# Nanobody against an ArsR family transcriptional regulator: mutations at the interface, round by round

The target is an ArsR family transcriptional regulator from Alphaproteobacteria, and the binder is a nanobody (VHH). Both sequences are numbered sequentially along the chain shown.

Target: MTDLLNTRMLPGVRWEILRTLHVGGHLGATEAMCQQVVNAAFVGVTAETLRNQFDYLEKRKLIEVQRSELDPWRATLSRHGTDLVEYRVDCEPGIARPALQG

Starting nanobody: QVQLVESGGGVVQAGGSLRLSCAASGSIGRILVMAWYRQAPGNVRRLVAAIDTDRGRTNYEDSVRGRFTISRDNAENTVSLQMNSLKPEDTAIYYCNVLSQDPRIQSFSGSWGQGTQVTVSS

Co-folded model of the target and the binder:
Amino acid sequence: MTDLLNTRMLPGVRWEILRTLHVGGHLGATEAMCQQVVNAAFVGVTAETLRNQFDYLEKRKLIEVQRSELDPWRATLSRHGTDLVEYRVDCEPGIARPALQG
Amino acid sequence: QVQLVESGGGVVQAGGSLRLSCAASGSIGRILVMAWYRQAPGNVRRLVAAIDTDRGRTNYEDSVRGRFTISRDNAENTVSLQMNSLKPEDTAIYYCNVLSQDPRIQSFSGSWGQGTQVTVSS
Repeated sequence: MTDLLNTRMLPGVRWEILRTLHVGGHLGATEAMCQQVVNAAFVGVTAETLRNQFDYLEKRKLIEVQRSELDPWRATLSRHGTDLVEYRVDCEPGIARPALQG
Repeated sequence: QVQLVESGGGVVQAGGSLRLSCAASGSIGRILVMAWYRQAPGNVRRLVAAIDTDRGRTNYEDSVRGRFTISRDNAENTVSLQMNSLKPEDTAIYYCNVLSQDPRIQSFSGSWGQGTQVTVSS
């Protein structure tokens, strides 16, 4: 049940991650910072889920992830990720980017 | 640096109400999230309620939905938690949390309050 509900929320979670990384500029954000933003919209998103979505977004070449066993993971937007967040390219399936007004 | 001052905790009978307040001060920058967490004895700190200040969205843990209301005063950088219909299981230390963009380093800064005790007696 919980996994199925998380799967339906994931496109929204992915958008919130991308938006958070955009606000963070060239330094991006850690998984913990992204989790704080995501928790404002989606209850119960775990650190494991966040890391899985970092992996997903990196496979899509939308972000770059710095992984460490000792430190929190940190991600930054790629150029393609930046273009997606700034509405310069079409949004791909699996990311719930809000429609522009007007 | 962001400093957080919490107030409003205390002891109340089951069914009662309390209002927690958290004032953010210092070098705040752009606030992205204001939230309340709680930690009961022997448990991990868990999200109670959050507000996404960019979108005005609010979110609540299921056990408090309909009983608690988070709100923000933009002019004073204050977040409040109105807690109604309190139950003994709401007993915990409540912590204010603010995630903001630090203007000096152009990166995020997360801040936590010291915590305020809420005790709900039967």

All structures and binding outcomes here were computed by a model; nothing was measured at the bench.

The site on the target is mostly helical. It has a greasy part (Val23, Ala32, Met33, Val37, Ala40), a charged pair (Glu16 and Arg19), and polar residues such as Gln36 and Asn39. In the starting nanobody, CDR1 placed Leu32 on target Val23 and Val33 on target Val37 and Ala40. CDR2 supplied the charged residues Asp52, Asp54 and Arg55, while CDR3 laid Phe108 across the greasy part.

Each round below changed the current lead, meaning the best design up to that point.

## R57S

This round examined R57S, in CDR2. The binder's Arg57 sat at the edge of the interface, making only slight contact with target Glu16, Ala40 and Ala41. Binding was predicted to be diminished, so Arg57 stayed. The model gave no reliable placement for Ser57. Arg57 had so little contact that the loss is hard to explain from contacts alone; losing a positive charge near Glu16 may have contributed.

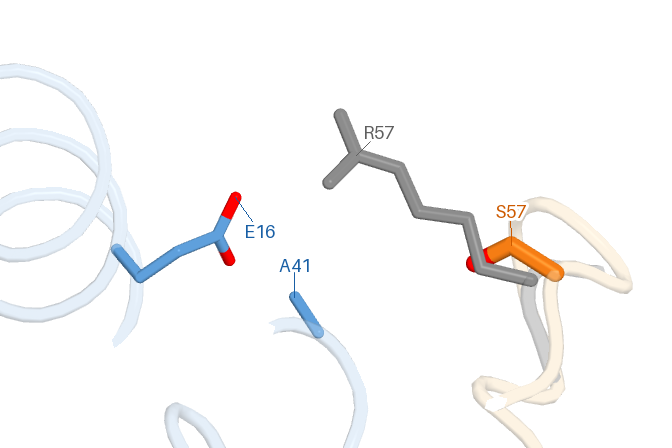
Close-up of R57S laid onto the earlier design's pose, with the old side chain in gray, the new one in orange, and target Glu16 and Ala41 in blue. Dashes in these pictures mark polar contacts in a single prediction; the discussion ignores those that don't recur across predictions.

## F108E

The next change to the binder was F108E, in CDR3. Phe108 packed against target Thr20, Val23, Gly24, Ala29 and Met33, a largely nonpolar patch. The predicted outcome for binding was a decline, and Phe108 was kept. Glu108 had no dependable pose. The likely reason is that a charged side chain is poorly suited to a surface that offers mainly greasy contacts.

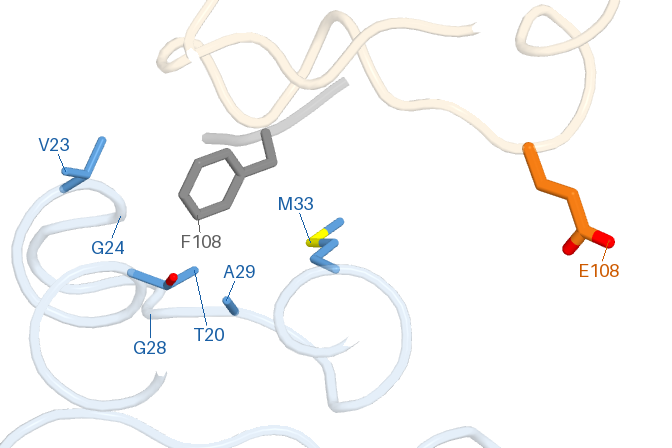
F108E laid onto the earlier design's pose, near target Thr20, Val23, Gly24, Ala29 and Met33.

## R55D

Arg55, in CDR2, formed a salt bridge with target Glu16, although it also sat close to target Arg19, which has the same charge. The mutation was R55D. After it, the binder was predicted to hold on to the target more loosely than the current lead did, and Arg55 remained. The model could not place Asp55 with confidence. Reversing the charge removes the partner for Glu16 and probably sets two acids against each other.

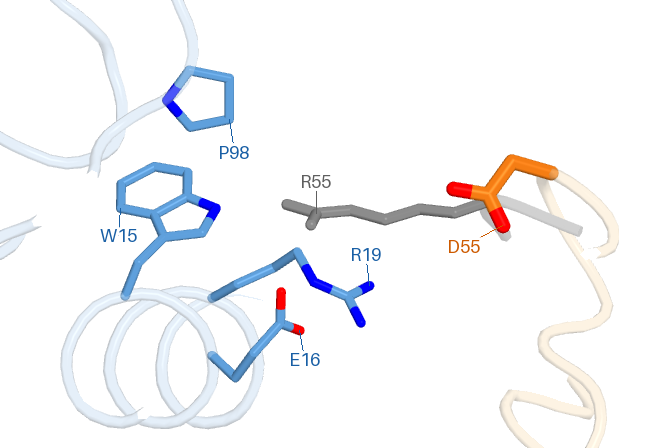
R55D laid onto the earlier design's pose, with target Trp15, Glu16, Arg19 and Pro98.

## V33E

Val33, in CDR1, packed on target Val37 and Ala40, and V33E replaced it with an acid. With V33E in place, the target was predicted to be engaged far worse than by the current lead, so the mutation was dropped. No trustworthy pose came back for Glu33. The probable cause is the cost of burying a negative charge against two nonpolar residues.

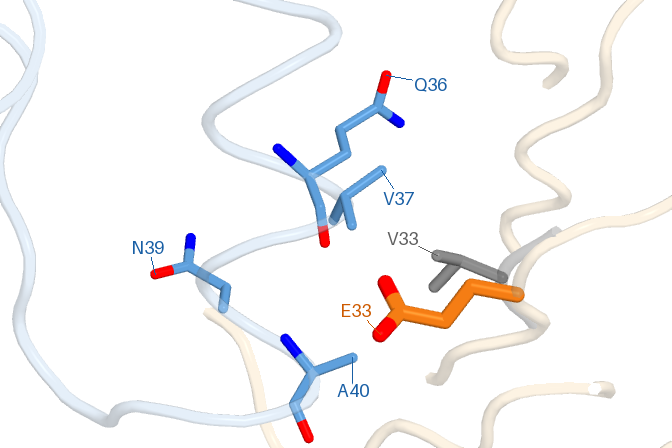
V33E laid onto the earlier design's pose, beside target Gln36, Val37, Asn39 and Ala40.

## N59Y

Asn59, in CDR2, did two jobs: its side chain hydrogen-bonded to the backbone of target Asn39, and it packed on target Ala40 and Val43. The mutation was N59Y. The binder's predicted affinity for the target fell steeply, and Asn59 was retained. Tyr59 had no reliable placement. Tyrosine is much larger than asparagine, so it may simply not fit where the smaller side chain did.

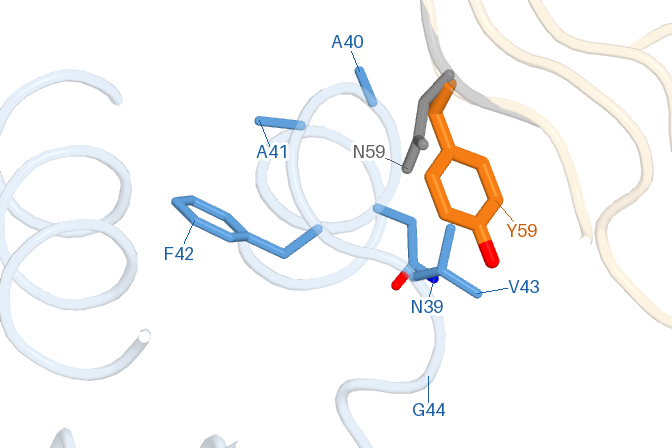
N59Y laid onto the earlier design's pose, around target Asn39, Ala40, Phe42 and Val43.

## F108I

This round returned to position 108 with F108I, starting again from Phe108 and its packing on target Thr20, Val23, Gly24, Ala29 and Met33. Binding was predicted to be strongly enhanced, and F108I was carried forward as the new current lead. Ile108 still packed on Thr20, Val23, Gly24 and Met33, losing only Ala29, and the binder's Gln101 now also packed on Val23. A compact aliphatic side chain probably suits this patch better than a flat aromatic ring.

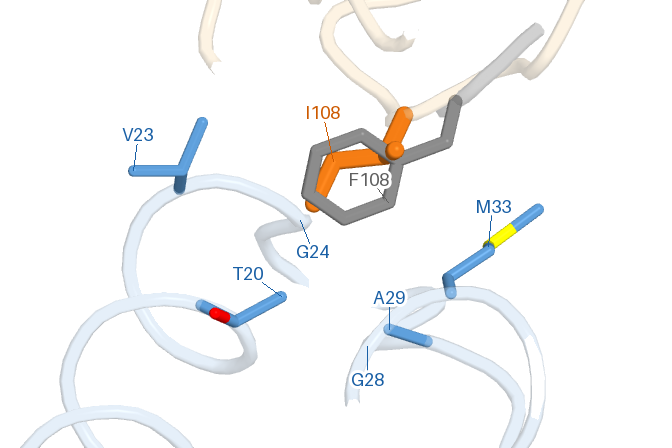
F108I in CDR3, shown with target Thr20, Val23, Gly24, Ala29 and Met33.

## L99N

Leu99, also in CDR3, packed on target Met33 in the current lead. The change made to the binder was L99N. The predicted outcome was a large decline, and Leu99 stayed. The model found no convincing pose for Asn99. Asparagine is close to leucine in size but polar, so the likely problem is the loss of a greasy partner for Met33.

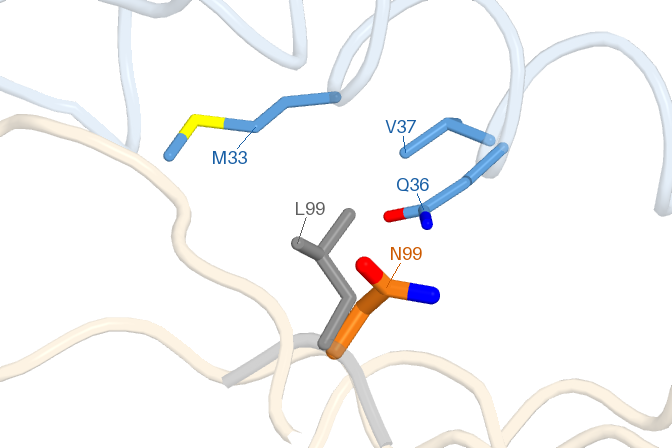
L99N laid onto the earlier design's pose, near target Met33, Gln36 and Val37.

## R57F

Position 57 came up again, this time as R57F. Arg57 still had only marginal contact with target Glu16, Ala40 and Ala41. After R57F, the binder was predicted to hold the target about as tightly as the current lead did, and the mutation was not carried forward. Phe57 packed on target Ala41, and the binder's Arg30 gained packing on Val23, but the binder's Leu47 lost its packing on Asn39. These gains and losses may roughly cancel.

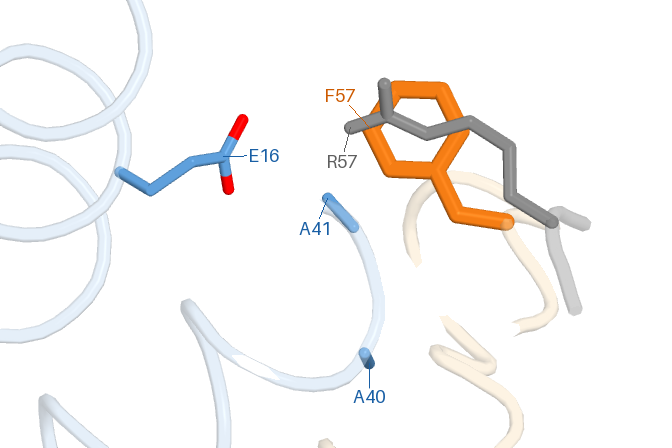
R57F in CDR2, with target Glu16, Ala40 and Ala41.

## D52Q

Asp52, in CDR2, was in a mixed position: it formed a salt bridge with target Arg19 while sitting close to target Glu16, a like charge. With D52Q in place, the target was predicted to be engaged as well as by the current lead, though no better, so Asp52 was kept. Gln52 hydrogen-bonded to Glu16 instead. The binder's Arg30, Leu32 and Asp54 picked up packing on Val23, Val37 and Arg19 respectively, while Leu47 lost Asn39. A neutral side chain gives up the salt bridge but also relieves the repulsion, which may explain the balance.

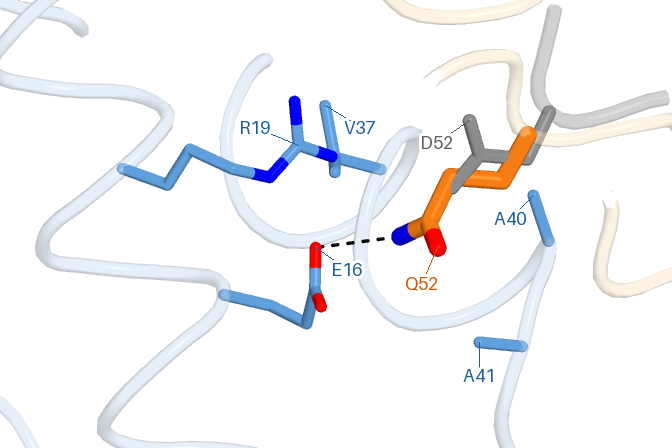
D52Q in CDR2, with target Glu16, Arg19, Val37 and Ala40.

## I108Y

Ile108 was by now packed on target Thr20, Val23, Gly24 and Met33, and this round tested I108Y. The binder's predicted affinity fell sharply, and Ile108 stayed in the lead. Tyr108 had no dependable placement. Tyrosine brings back the aromatic bulk and adds a polar hydroxyl, and neither seems to suit this mostly greasy patch.

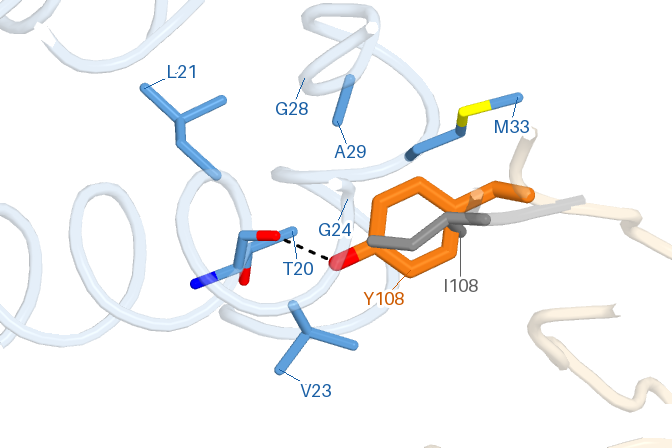
I108Y laid onto the earlier design's pose, with target Thr20, Val23, Gly24 and Met33.

## D52L

Here Asp52, with its salt bridge to target Arg19 and its unfavorable closeness to Glu16, was replaced through D52L. Binding was predicted to be essentially unaffected, and the mutation was not adopted. Leu52 packed on target Ala41, and the whole pose shifted. The binder's Arg30 gained a hydrogen bond to His22 and packing on Val23, and Leu32 gained a hydrogen bond to Arg19 through its own backbone. Against that, Leu47 lost Asn39 and Asn59 lost its hydrogen bond to the Asn39 backbone. With so much moving at once, the result can't be pinned on Leu52 itself.

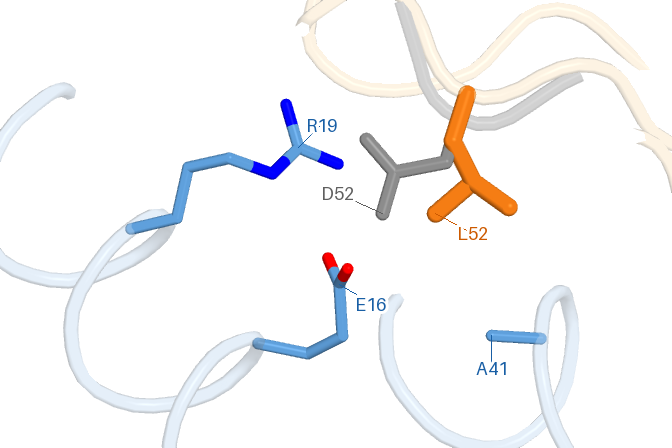
D52L with the old binder laid onto the new pose, near target Glu16, Arg19 and Ala41.

## R55T

Arg55 still held its salt bridge to target Glu16, and the next change was R55T. The predicted outcome for binding was a large decline, so Arg55 was retained. Thr55 made no lasting contact with the target. Threonine is short and uncharged, so it cannot replace the salt bridge, which is the most likely reason for the loss.

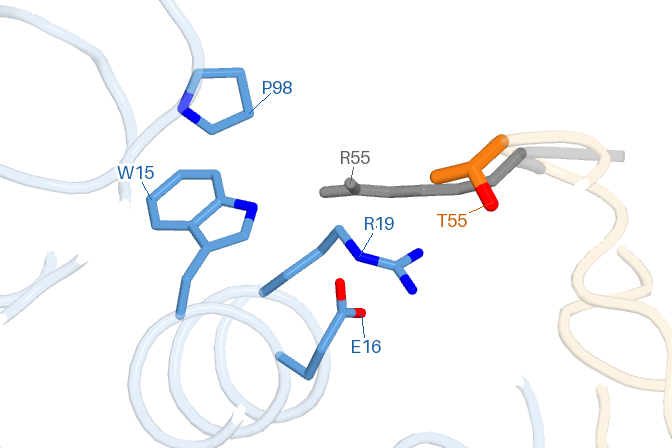
R55T in CDR2, with target Trp15, Glu16, Arg19 and Pro98.

## Q101L

Gln101, in CDR3, hydrogen-bonded through its side chain to the backbone of target Val23 and also packed on that residue. The mutation was Q101L. After it, the binder was predicted to hold on to the target more tightly than the current lead did, and Q101L was carried forward. Leu101 made only faint contact with Val23, so the visible contacts don't account for the gain. A greasy side chain beside valine is at least chemically compatible.

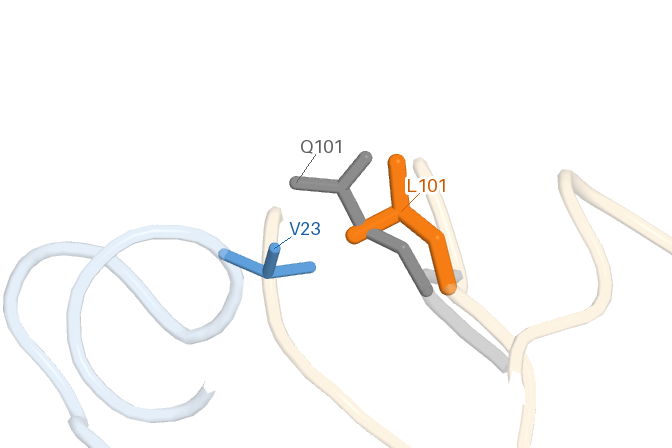
Q101L in CDR3, next to target Val23.

## D54L

Asp54, in CDR2, formed a salt bridge with target Arg19, and D54L removed its charge. With D54L in place, the target was predicted to be engaged worse than by the current lead, and Asp54 stayed. Leu54 only grazed Arg19. A nonpolar side chain cannot pair with arginine's positive charge, which probably explains the drop.

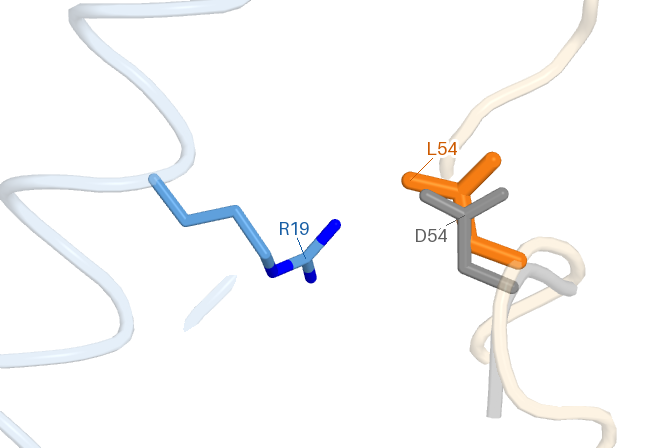
D54L in CDR2, next to target Arg19.

## G110L

Gly110, near the end of CDR3, had no steady contact with the target. The mutation was G110L. The binder's predicted affinity for the target rose, and G110L joined the current lead. Leu110 packed on target Ala32, Met33 and Gln36, and the binder's Tyr37 gained a hydrogen bond to Gln36, while Ile108 lost its packing on Thr20. The likely benefit is new greasy contact where glycine had no side chain to offer.

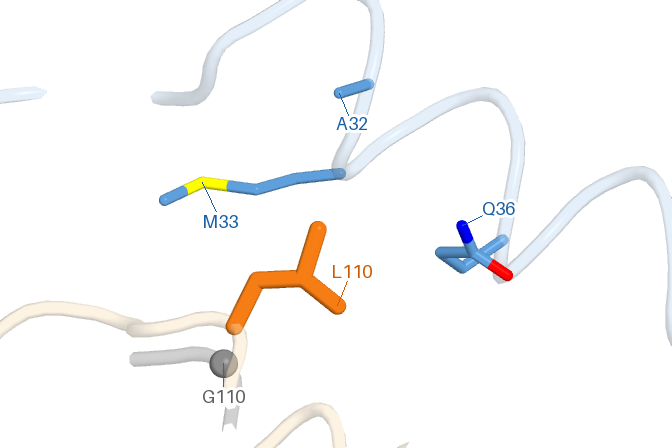
G110L in CDR3, with target Ala32, Met33 and Gln36.

## L110V

Leu110, now packed on target Ala32, Met33 and Gln36, was shortened in L110V. Binding was predicted to be diminished, so Leu110 was kept. Val110 packed only on Met33. The binder's Tyr37 lost its hydrogen bonds to Gln36 and Asn39, and Leu101 lost its packing on Val23, although Ile108 regained Thr20. Valine is smaller than leucine, and it probably covers too little of this surface.

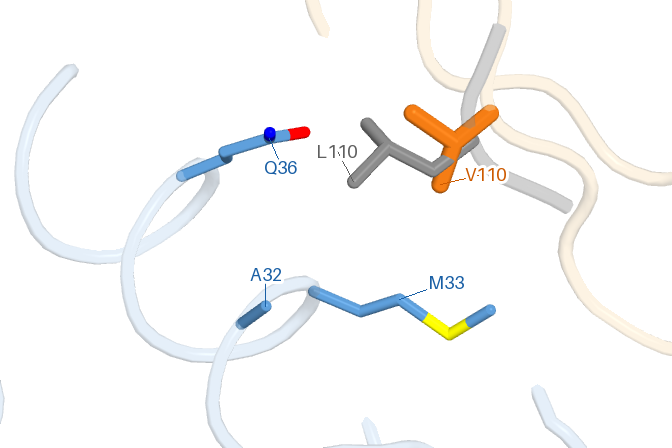
L110V in CDR3, with target Ala32, Met33 and Gln36.

## The final design

The best design overall was the starting nanobody with F108I, Q101L and G110L, and its predicted binding was far better than the start's.

Final nanobody: QVQLVESGGGVVQAGGSLRLSCAASGSIGRILVMAWYRQAPGNVRRLVAAIDTDRGRTNYEDSVRGRFTISRDNAENTVSLQMNSLKPEDTAIYYCNVLSLDPRIQSISLSWGQGTQVTVSS

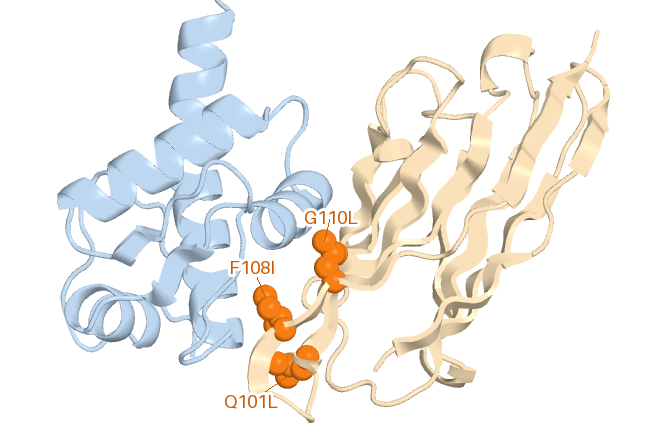
The whole final complex, with the target in pale blue, the binder in pale orange, and the side chains that differ from the start as orange spheres.

## What this target wants from a binder

The predictions favor a greasy CDR3 against target Val23 and Met33. Position 108 does best with a compact aliphatic: isoleucine beat phenylalanine, while glutamate and tyrosine both lost ground. Position 99 favors leucine over asparagine. Position 110 favors leucine, with glycine and valine both weaker. Leucine also did better than glutamine at 101, though the contacts leave the reason open. In CDR1, Val33 belongs against Val37 and Ala40, and an acid there is best avoided.

In CDR2, the charges matter unevenly. Arg55 should stay to pair with target Glu16, since both aspartate and threonine cost binding. Asp54 should stay to pair with Arg19, judging by the one replacement tried. Asp52 looks replaceable, as glutamine and leucine both came out level. Asn59 favors a small polar side chain that reaches the Asn39 backbone, and tyrosine there is a poor bet. Position 57 is less clear: phenylalanine matched arginine, but serine did worse.

In short, the predictions favor medium-sized aliphatics over the greasy patch and well-matched charges at Glu16 and Arg19. They argue against acids or added polarity in the greasy patch, and against swapping Arg55 or Asp54 for a side chain that cannot form the same salt bridge.